The target is a TonB family protein from Mizugakiibacter, possibly a single domain of it: MTTPSTGKSVHAAAWLLAGIAALGGCRRAAVRVDPPNRGDVSYRALIDPAQPRYVLEPRQSFSKPEPVDHPAPVYPPELLPLRLPAQTFAAKVIVGADGRVVDVRMLAAPGASAPPHADAFAAAIRRAVTAWTYTPLRIVTWAETDRGAEARRVETRPFSLDYAFTFAVKDGRPVVTNDAK
The binder is a 74-residue minibinder, and this is its starting sequence: MSRLVRTVDRFEIDPNGRVYVWLPGEKEPTPVEELFDGSPGGFRFWAEPHDPDHIRLYVLDEKENPLFFFRLRR

Computed backbone of the complex, before any changes:
């Protein structure tokens, strides 16, 4: 896999703050470039039994969408000093046929009331997820020819995916990382 | 991951690439990873005719190698 992204690419370079190391010394380009520790944010896909499913007809193929630019949310900096326990939020991500996110809907936590500061964590999720992209969900209808199968029709479809995002404060110190996945 | 051939009444695929099948006579779907050694994360799915009354559904990896398939009554 060469998407420089996954993570390692410059698209993680939207990181934030940072100072450096050589304090008290020269303040050249040697100043730190790592982002300040904003806590750990990770996320995982959830199974949604109500989400639409697809059935193929003969001579059709299905390609699932794959993440392209998919950075994790940033822990809200104003909440770091509070040393909150780990917080987990579920959200439904609505993606258009072109692979771009068109809506993000927060889902109620199962069996729990809204935790304190939920709006700030939701805003962090929306800010990151709104920029996510995917390869499109494709259904291709193939025709057999004397030179092999040829695509007769290519459809792209909108879809939704649910995720749980977990925000946690780690060690209380800045940590440089290019992925929270 | 082993390749299996199985007849099912119905199948559905979700946007995560999970496959659900209805085993003969069952009213509730069964996720394919419960029937076989884990889901391979199938990235492509291909349906083709098998005979006048059946189609085959292949689950393929990202390089289009078949991981397993099953047969469905049309």
Every structure and every binding outcome here comes from computation; none was measured.

Take the starting design as the first incumbent, the design each new variant must beat. What happens if F11 and E12 on strand 1 and P15 in the loop after it change together, as F11D/E12Q/P15S? The variant ranks far lower, and the incumbent stays. In the incumbent, F11 packs against the target's V55 and L56, E12 forms a salt bridge with R53, and P15 rests on Q51, Y54, L137 and F159. The model finds no reliable placement for the variant. A likely factor is D11, which puts a charge beside greasy V55 and L56, though three changes made together can't be judged singly.

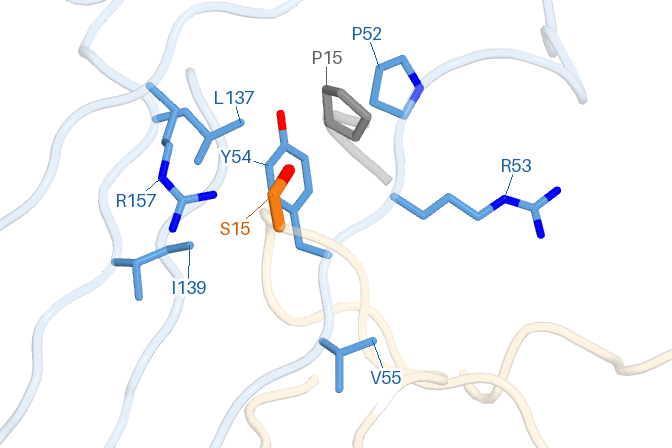
P15S, with the old side chain in gray, the new one in orange and target residues including Y54, V55 and L137 in blue. These views use one predicted model apiece and draw its polar contacts as dashes; some don't hold up in repeat predictions, and the text doesn't count them.

Now turn to strands 2 and 3 of the same incumbent. How does G17Q/F43T/F45D fare? It is predicted to diminish binding severely, so nothing is carried forward. G17 only grazes K64, but F43 packs on K64 and E66, and F45 packs on F62; both phenylalanines also make backbone H-bonds, to K64 and F62 respectively. None of this survives in a dependable pose. D45 probably hurts by setting a charge against the aromatic ring of F62.

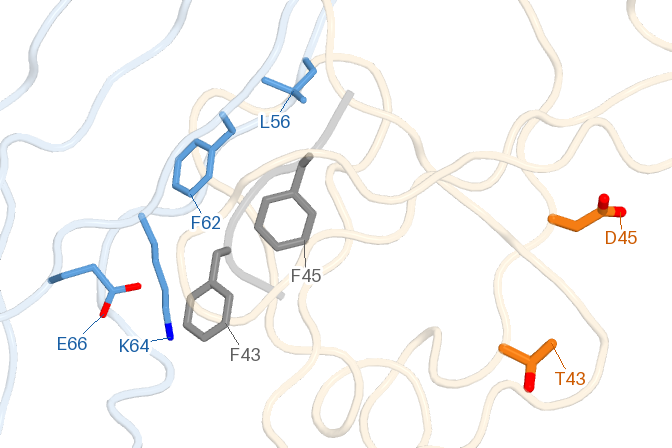
F45D and F43T, drawn with the target's L56, F62, K64 and E66.

What if strand 1 gets a bulkier residue while two other positions shrink to glycine, in I13Y/P29G/A47G? The modelled interaction gets much weaker, and the incumbent holds. I13 packs on L56 and F62 and makes a backbone H-bond with Y54. A47, on strand 3, packs on L56 and makes backbone H-bonds with R59 and Q60, while P29 merely brushes R53. The variant has no trustworthy pose. Y13 may be too large for the space I13 fills, but A47G could matter as much.

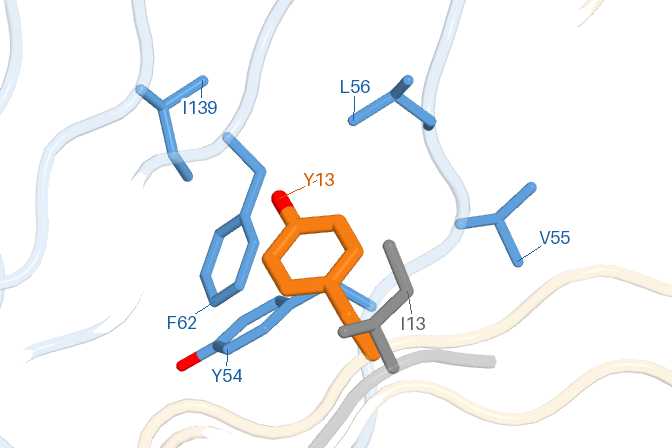
I13Y beside the target's Y54, V55, L56, F62 and I139.

E12Q returns, this time with two neighbors on the other side of the interface: E12Q/G42S/F43L. Does it do better in this company? No, it ranks far below the incumbent, which remains in place. E12 loses its negative charge, and with it the means to form a salt bridge with R53, a plausible part of the problem. F43 had packed on K64 and E66, whereas G42 had little contact with K64. Again the model can't place the binder with confidence, so the shares of blame stay unknown.

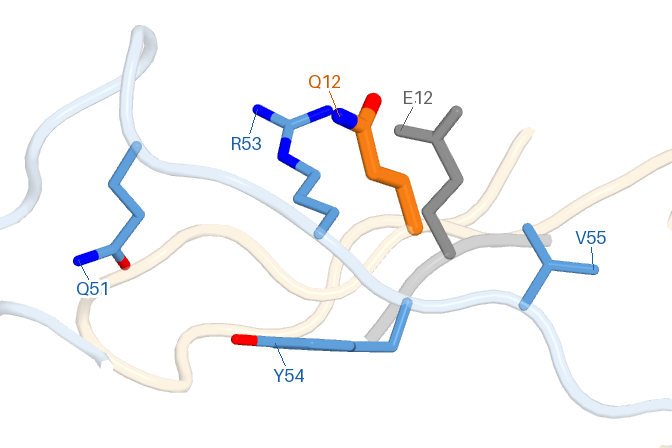
E12Q near the target's Q51, R53, Y54 and V55.

Strand 3 carries two large aromatic residues side by side. What follows from trimming both, as F45V/W46V? The modelled interaction gets stronger, and this variant becomes the incumbent. V45 keeps the backbone H-bond with F62, but its side chain now packs on L56 instead of F62. V46 keeps only S61 from a set that included R59, Q60 and W142, and R44 loses an H-bond to S63. On paper that is a loss of contacts, so they don't explain the gain; the smaller side chains may simply fit better.

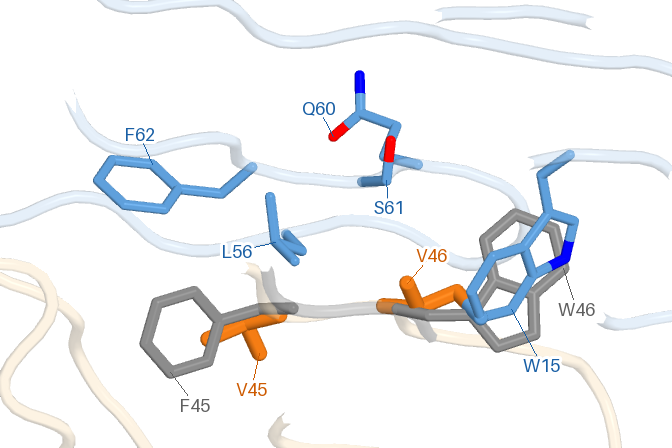
W46V and F45V with the target's W15, L56, Q60, S61 and F62.

With V45 and V46 in place, how does F11L/R18A/V45H rank? Far lower, so both valines stay. F11 packs on V55 and L56, R18 on strand 2 lies along I47, and V45 packs on L56. The variant yields no pose worth trusting. Polar H45 is probably a poorer partner for L56 than valine is, but the shorter side chains at 11 and 18 may also contribute.

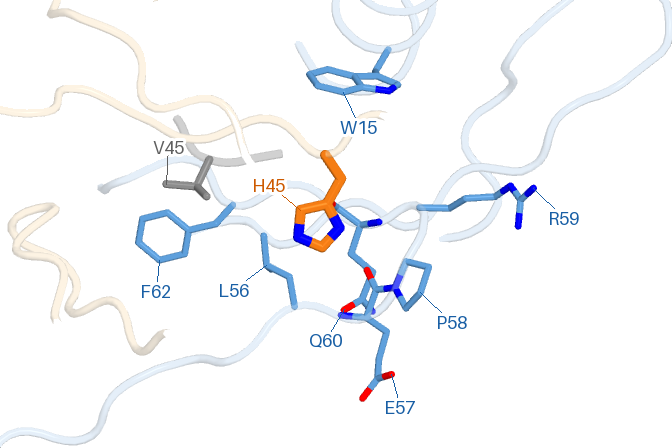
V45H among target residues including L56, R59, Q60 and F62.

Can the same incumbent take an acid on strand 1 and two aromatics on strand 3, in I13E/F43Y/V46F? This variant is predicted to diminish binding by a wide margin, and it is set aside. I13 sits against L56 and F62, F43 against K64 and E66, and V46 against S61. No confident arrangement replaces these contacts. E13 likely suffers most clearly on chemical grounds, since it turns a charge toward two hydrophobic residues.

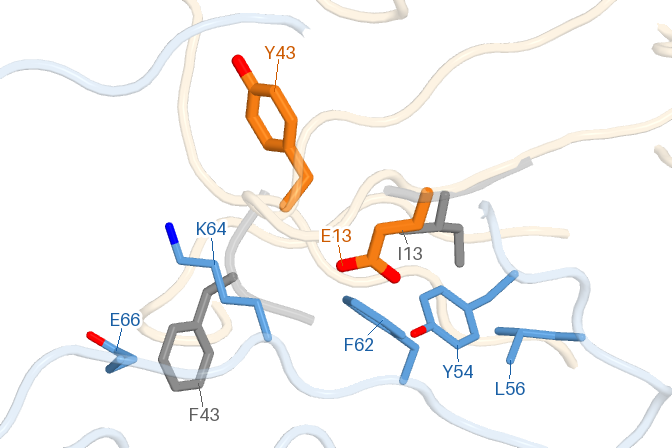
I13E and F43Y with the target's Y54, L56, F62, K64 and E66.

What does F43W/V46E do, with only strand 3 altered? It ranks far lower, leaving the incumbent untouched. Here the binder moves on the target. W43 gives up K64 and E66 for slight contact with S61 and F62, and E46 trades S61 for a glancing touch on R59, with no salt bridge. R44 leaves S63, V45 loses its backbone H-bond with F62, and A47 comes off L56. The broad loss of strand 3 contacts fits the weaker prediction.

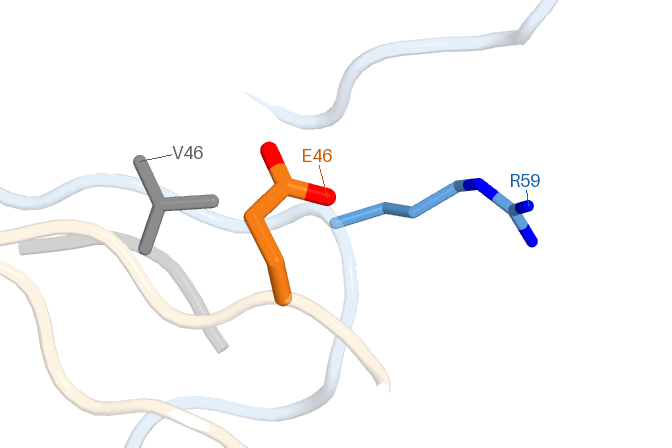
V46E beside the target's R59.

Is a smaller hydrophobic residue enough at position 11, if strand 3 also changes, as F11V/E48N? The modelled interaction gets far weaker, and neither change is kept. V11 gains a backbone H-bond with L56 but no longer packs on V55 or L56, and N48 loses E48's contact with W142. The binder shifts: E12 reaches V55, D14 reaches R53 and N16 forms an H-bond to Q51, while R44, V46 and A47 lose S63, S61 and L56. Valine probably offers too little surface to replace phenylalanine.

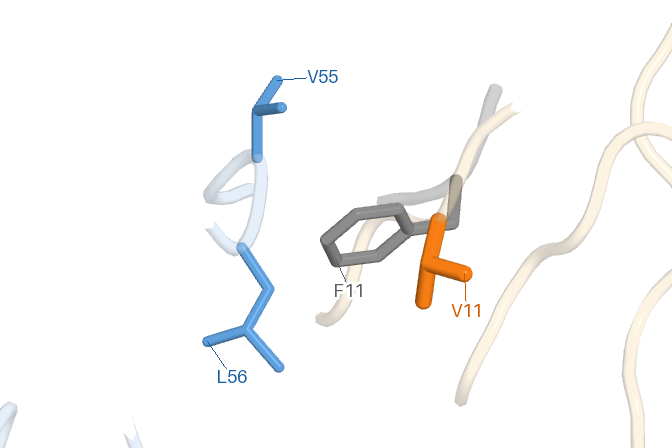
F11V with the target's V55 and L56.

P15 changes again, now to an acid, in P15E/F43Y. Where does this variant land? Well below the incumbent, which stays. P15 packs on Q51, Y54, L137 and F159, and F43 on K64 and E66, but the model settles on no firm pose for the variant. A charge at 15 likely sits badly against a surface containing L137 and F159, although F43Y may share the cost.

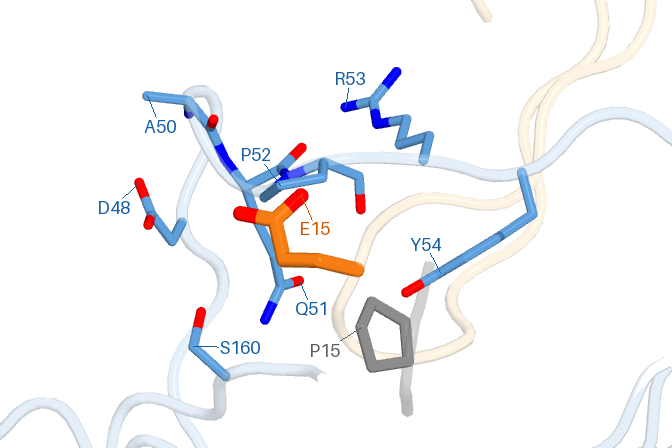
P15E with target residues including Q51, R53, Y54 and S160.

Consider milder swaps: F11Y/I13L/Y58F, each keeping much of the original character. Are they tolerated? Not fully, as the variant ranks lower, though without a collapse, and the incumbent remains. Y11 still packs on V55, and its side chain makes an H-bond to the backbone of L56 in place of packing there. L13 keeps every contact of I13, V45 gains F62, and position 58 has no steady target contact either way. These contacts don't clearly account for the drop.

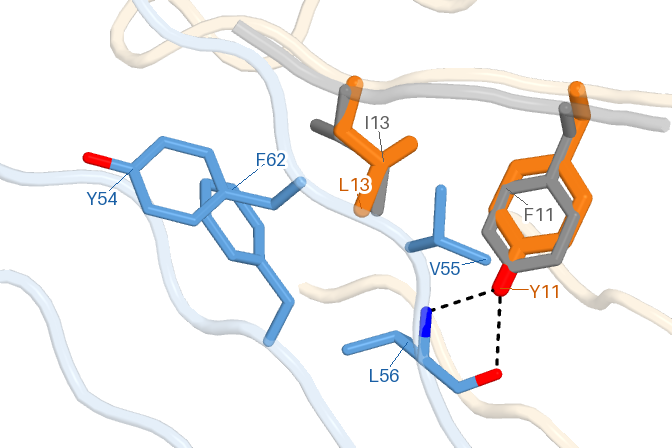
I13L and F11Y with the target's Y54, V55, L56 and F62.

What if F43 becomes an acid, while two residues away from the target become aromatic, in F43D/H54Y/E64F? The variant ranks higher and becomes the incumbent. D43 keeps the backbone H-bond with K64 and still packs on it, and adds a salt bridge. It also lies near E66, a like charge that should count against it. Y54 and F64 make no steady target contact, just like the residues they replace. Attraction between D43 and K64 probably helps, but the other two changes can't be ruled out.

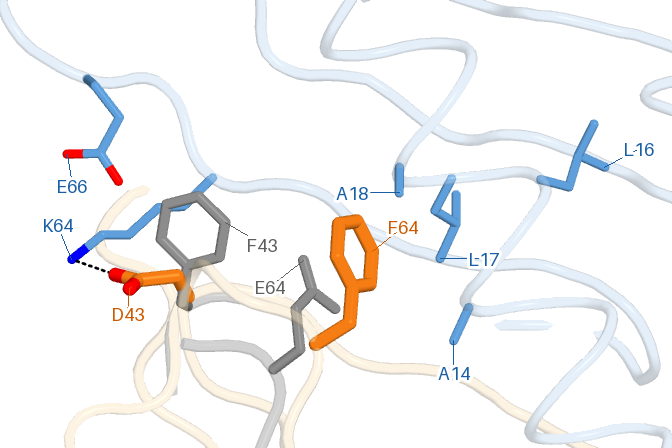
F43D and E64F with target residues including L16, L17, K64 and E66.

Does a still larger aromatic suit position 11? The test is F11W/P29L/R71Q, built on the design with D43. It is predicted to diminish binding, so all three changes are dropped. W11 only skims Y54, V55 and L56, where F11 had packed firmly on the last two. L29 brushes R53 just as P29 did, and position 71 stays clear of the target. Tryptophan's size probably prevents a snug fit.

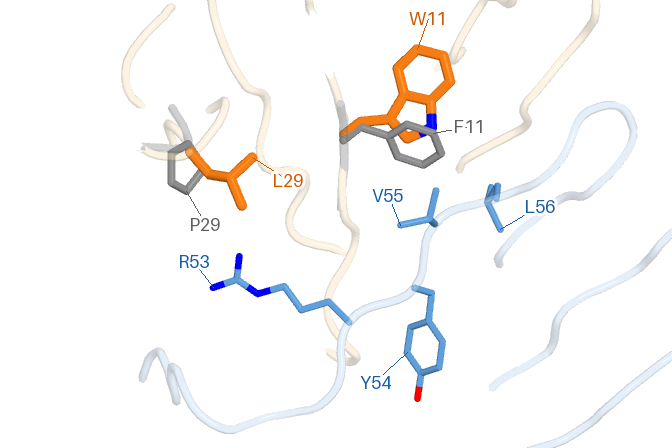
F11W and P29L with the target's R53, Y54, V55 and L56.

Next, bulk goes into strands 2 and 3, with G17L/V45W/R71L. Can the interface absorb it? The ranking falls a long way, and the incumbent keeps its place. G17 lies lightly against F62 and K64, V45 packs on L56 and makes a backbone H-bond with F62, and R71 has no steady contact. The model loses its confident pose. Crowding from L17, W45 or both is a reasonable suspicion.

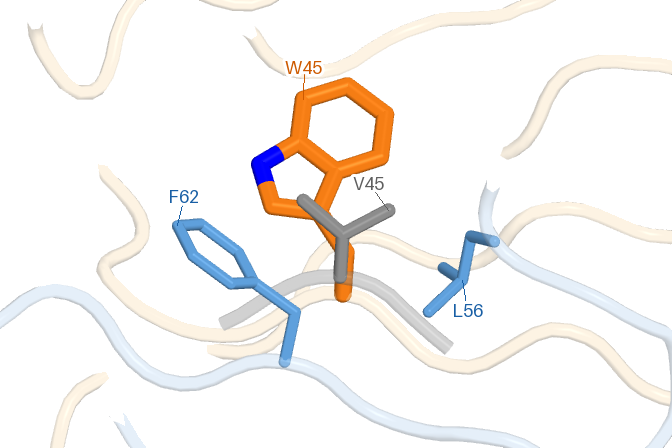
V45W beside the target's L56 and F62.

How about Y20R/E48S/F64M, of which only Y20 has a steady target contact in the incumbent? The modelled interaction gets much weaker, and no change is carried forward. Y20, on strand 2, packs on R53. Replacing it with arginine puts two positive charges near each other, a likely source of repulsion. No reliable pose remains to test that idea, or to show what S48 and M64 do.

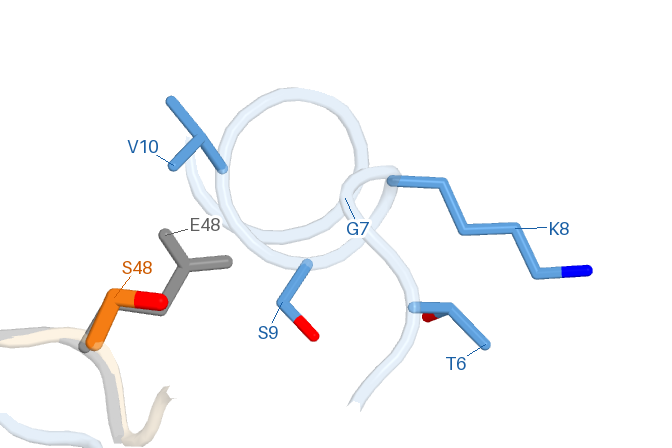
E48S with the target's T6, G7, K8, S9 and V10.

D43 now has its salt bridge with K64. What happens when it becomes proline, in D43P/Y58W? The variant ranks far lower, and D43 stays. Proline has no charge to pair with K64, which plausibly contributes. Y58 has no steady target contact to lose, yet W58 changes too, and without a confident pose its effect can't be separated.

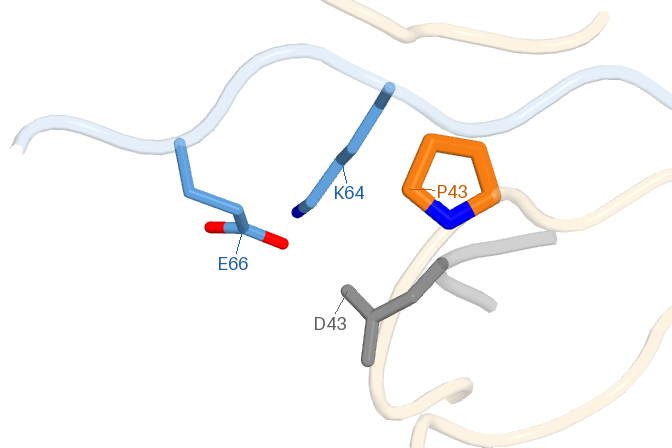
D43P with the target's K64 and E66.

Finally, what do three changes at the edges of the interface do: N16L/I55Y/R74Y? They are predicted to boost binding, and the variant takes over as the incumbent. N16 had only grazed A45, K64 and L161; L16 packs on A45 and L161. Y55 keeps I55's contact with P58, and Y74 packs on P58 where R74 had scarcely met it. E48 also regains W142. Hydrophobic L16 probably suits A45 and L161 better than polar asparagine, though the gain belongs to all three changes together.

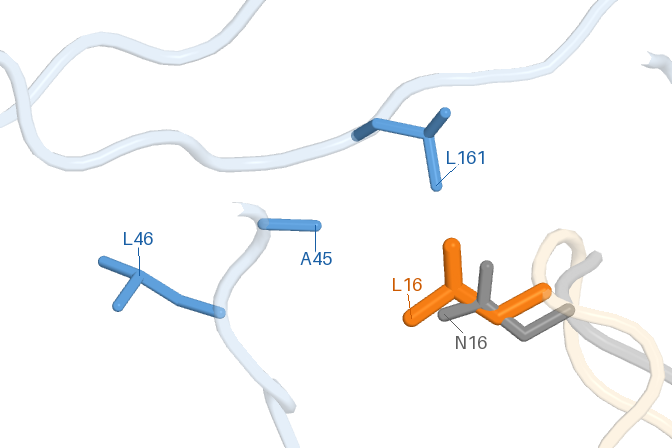
N16L with the target's A45, L46 and L161.

This last variant is the best overall, and it is predicted to bind far better than the starting design. It carries F43D/F45V/W46V/H54Y/E64F together with N16L/I55Y/R74Y: MSRLVRTVDRFEIDPLGRVYVWLPGEKEPTPVEELFDGSPGGDRVVAEPHDPDYYRLYVLDEKFNPLFFFRLRY

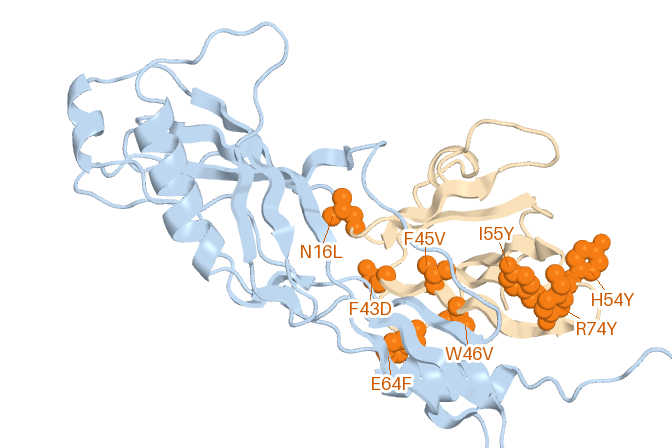
The whole final complex, with the target in pale blue, the binder in pale orange and the side chains that differ from the start as orange spheres.

What, then, does this target want from a binder? The predictions favor a hydrophobic strand 1: F11 against V55 and L56, where D, L, V, Y and W all rank lower in combination, and I13 against L56 and F62, where Y, E and L do too. Between them, E12 offers a negative charge to R53. P15 suits its mostly hydrophobic patch, and L16 suits A45 and L161. On strand 3, compact valines at 45 and 46 are favored over the original aromatics, and an acid at 43 can pair with K64. Tyrosines at 55 and 74 can cover P58. The things to avoid are charges facing V55, L56 or F62, an added positive charge near R53, and extra bulk at 45 or 46. Most of these lessons rest on changes made in groups, so single changes would be the way to test them.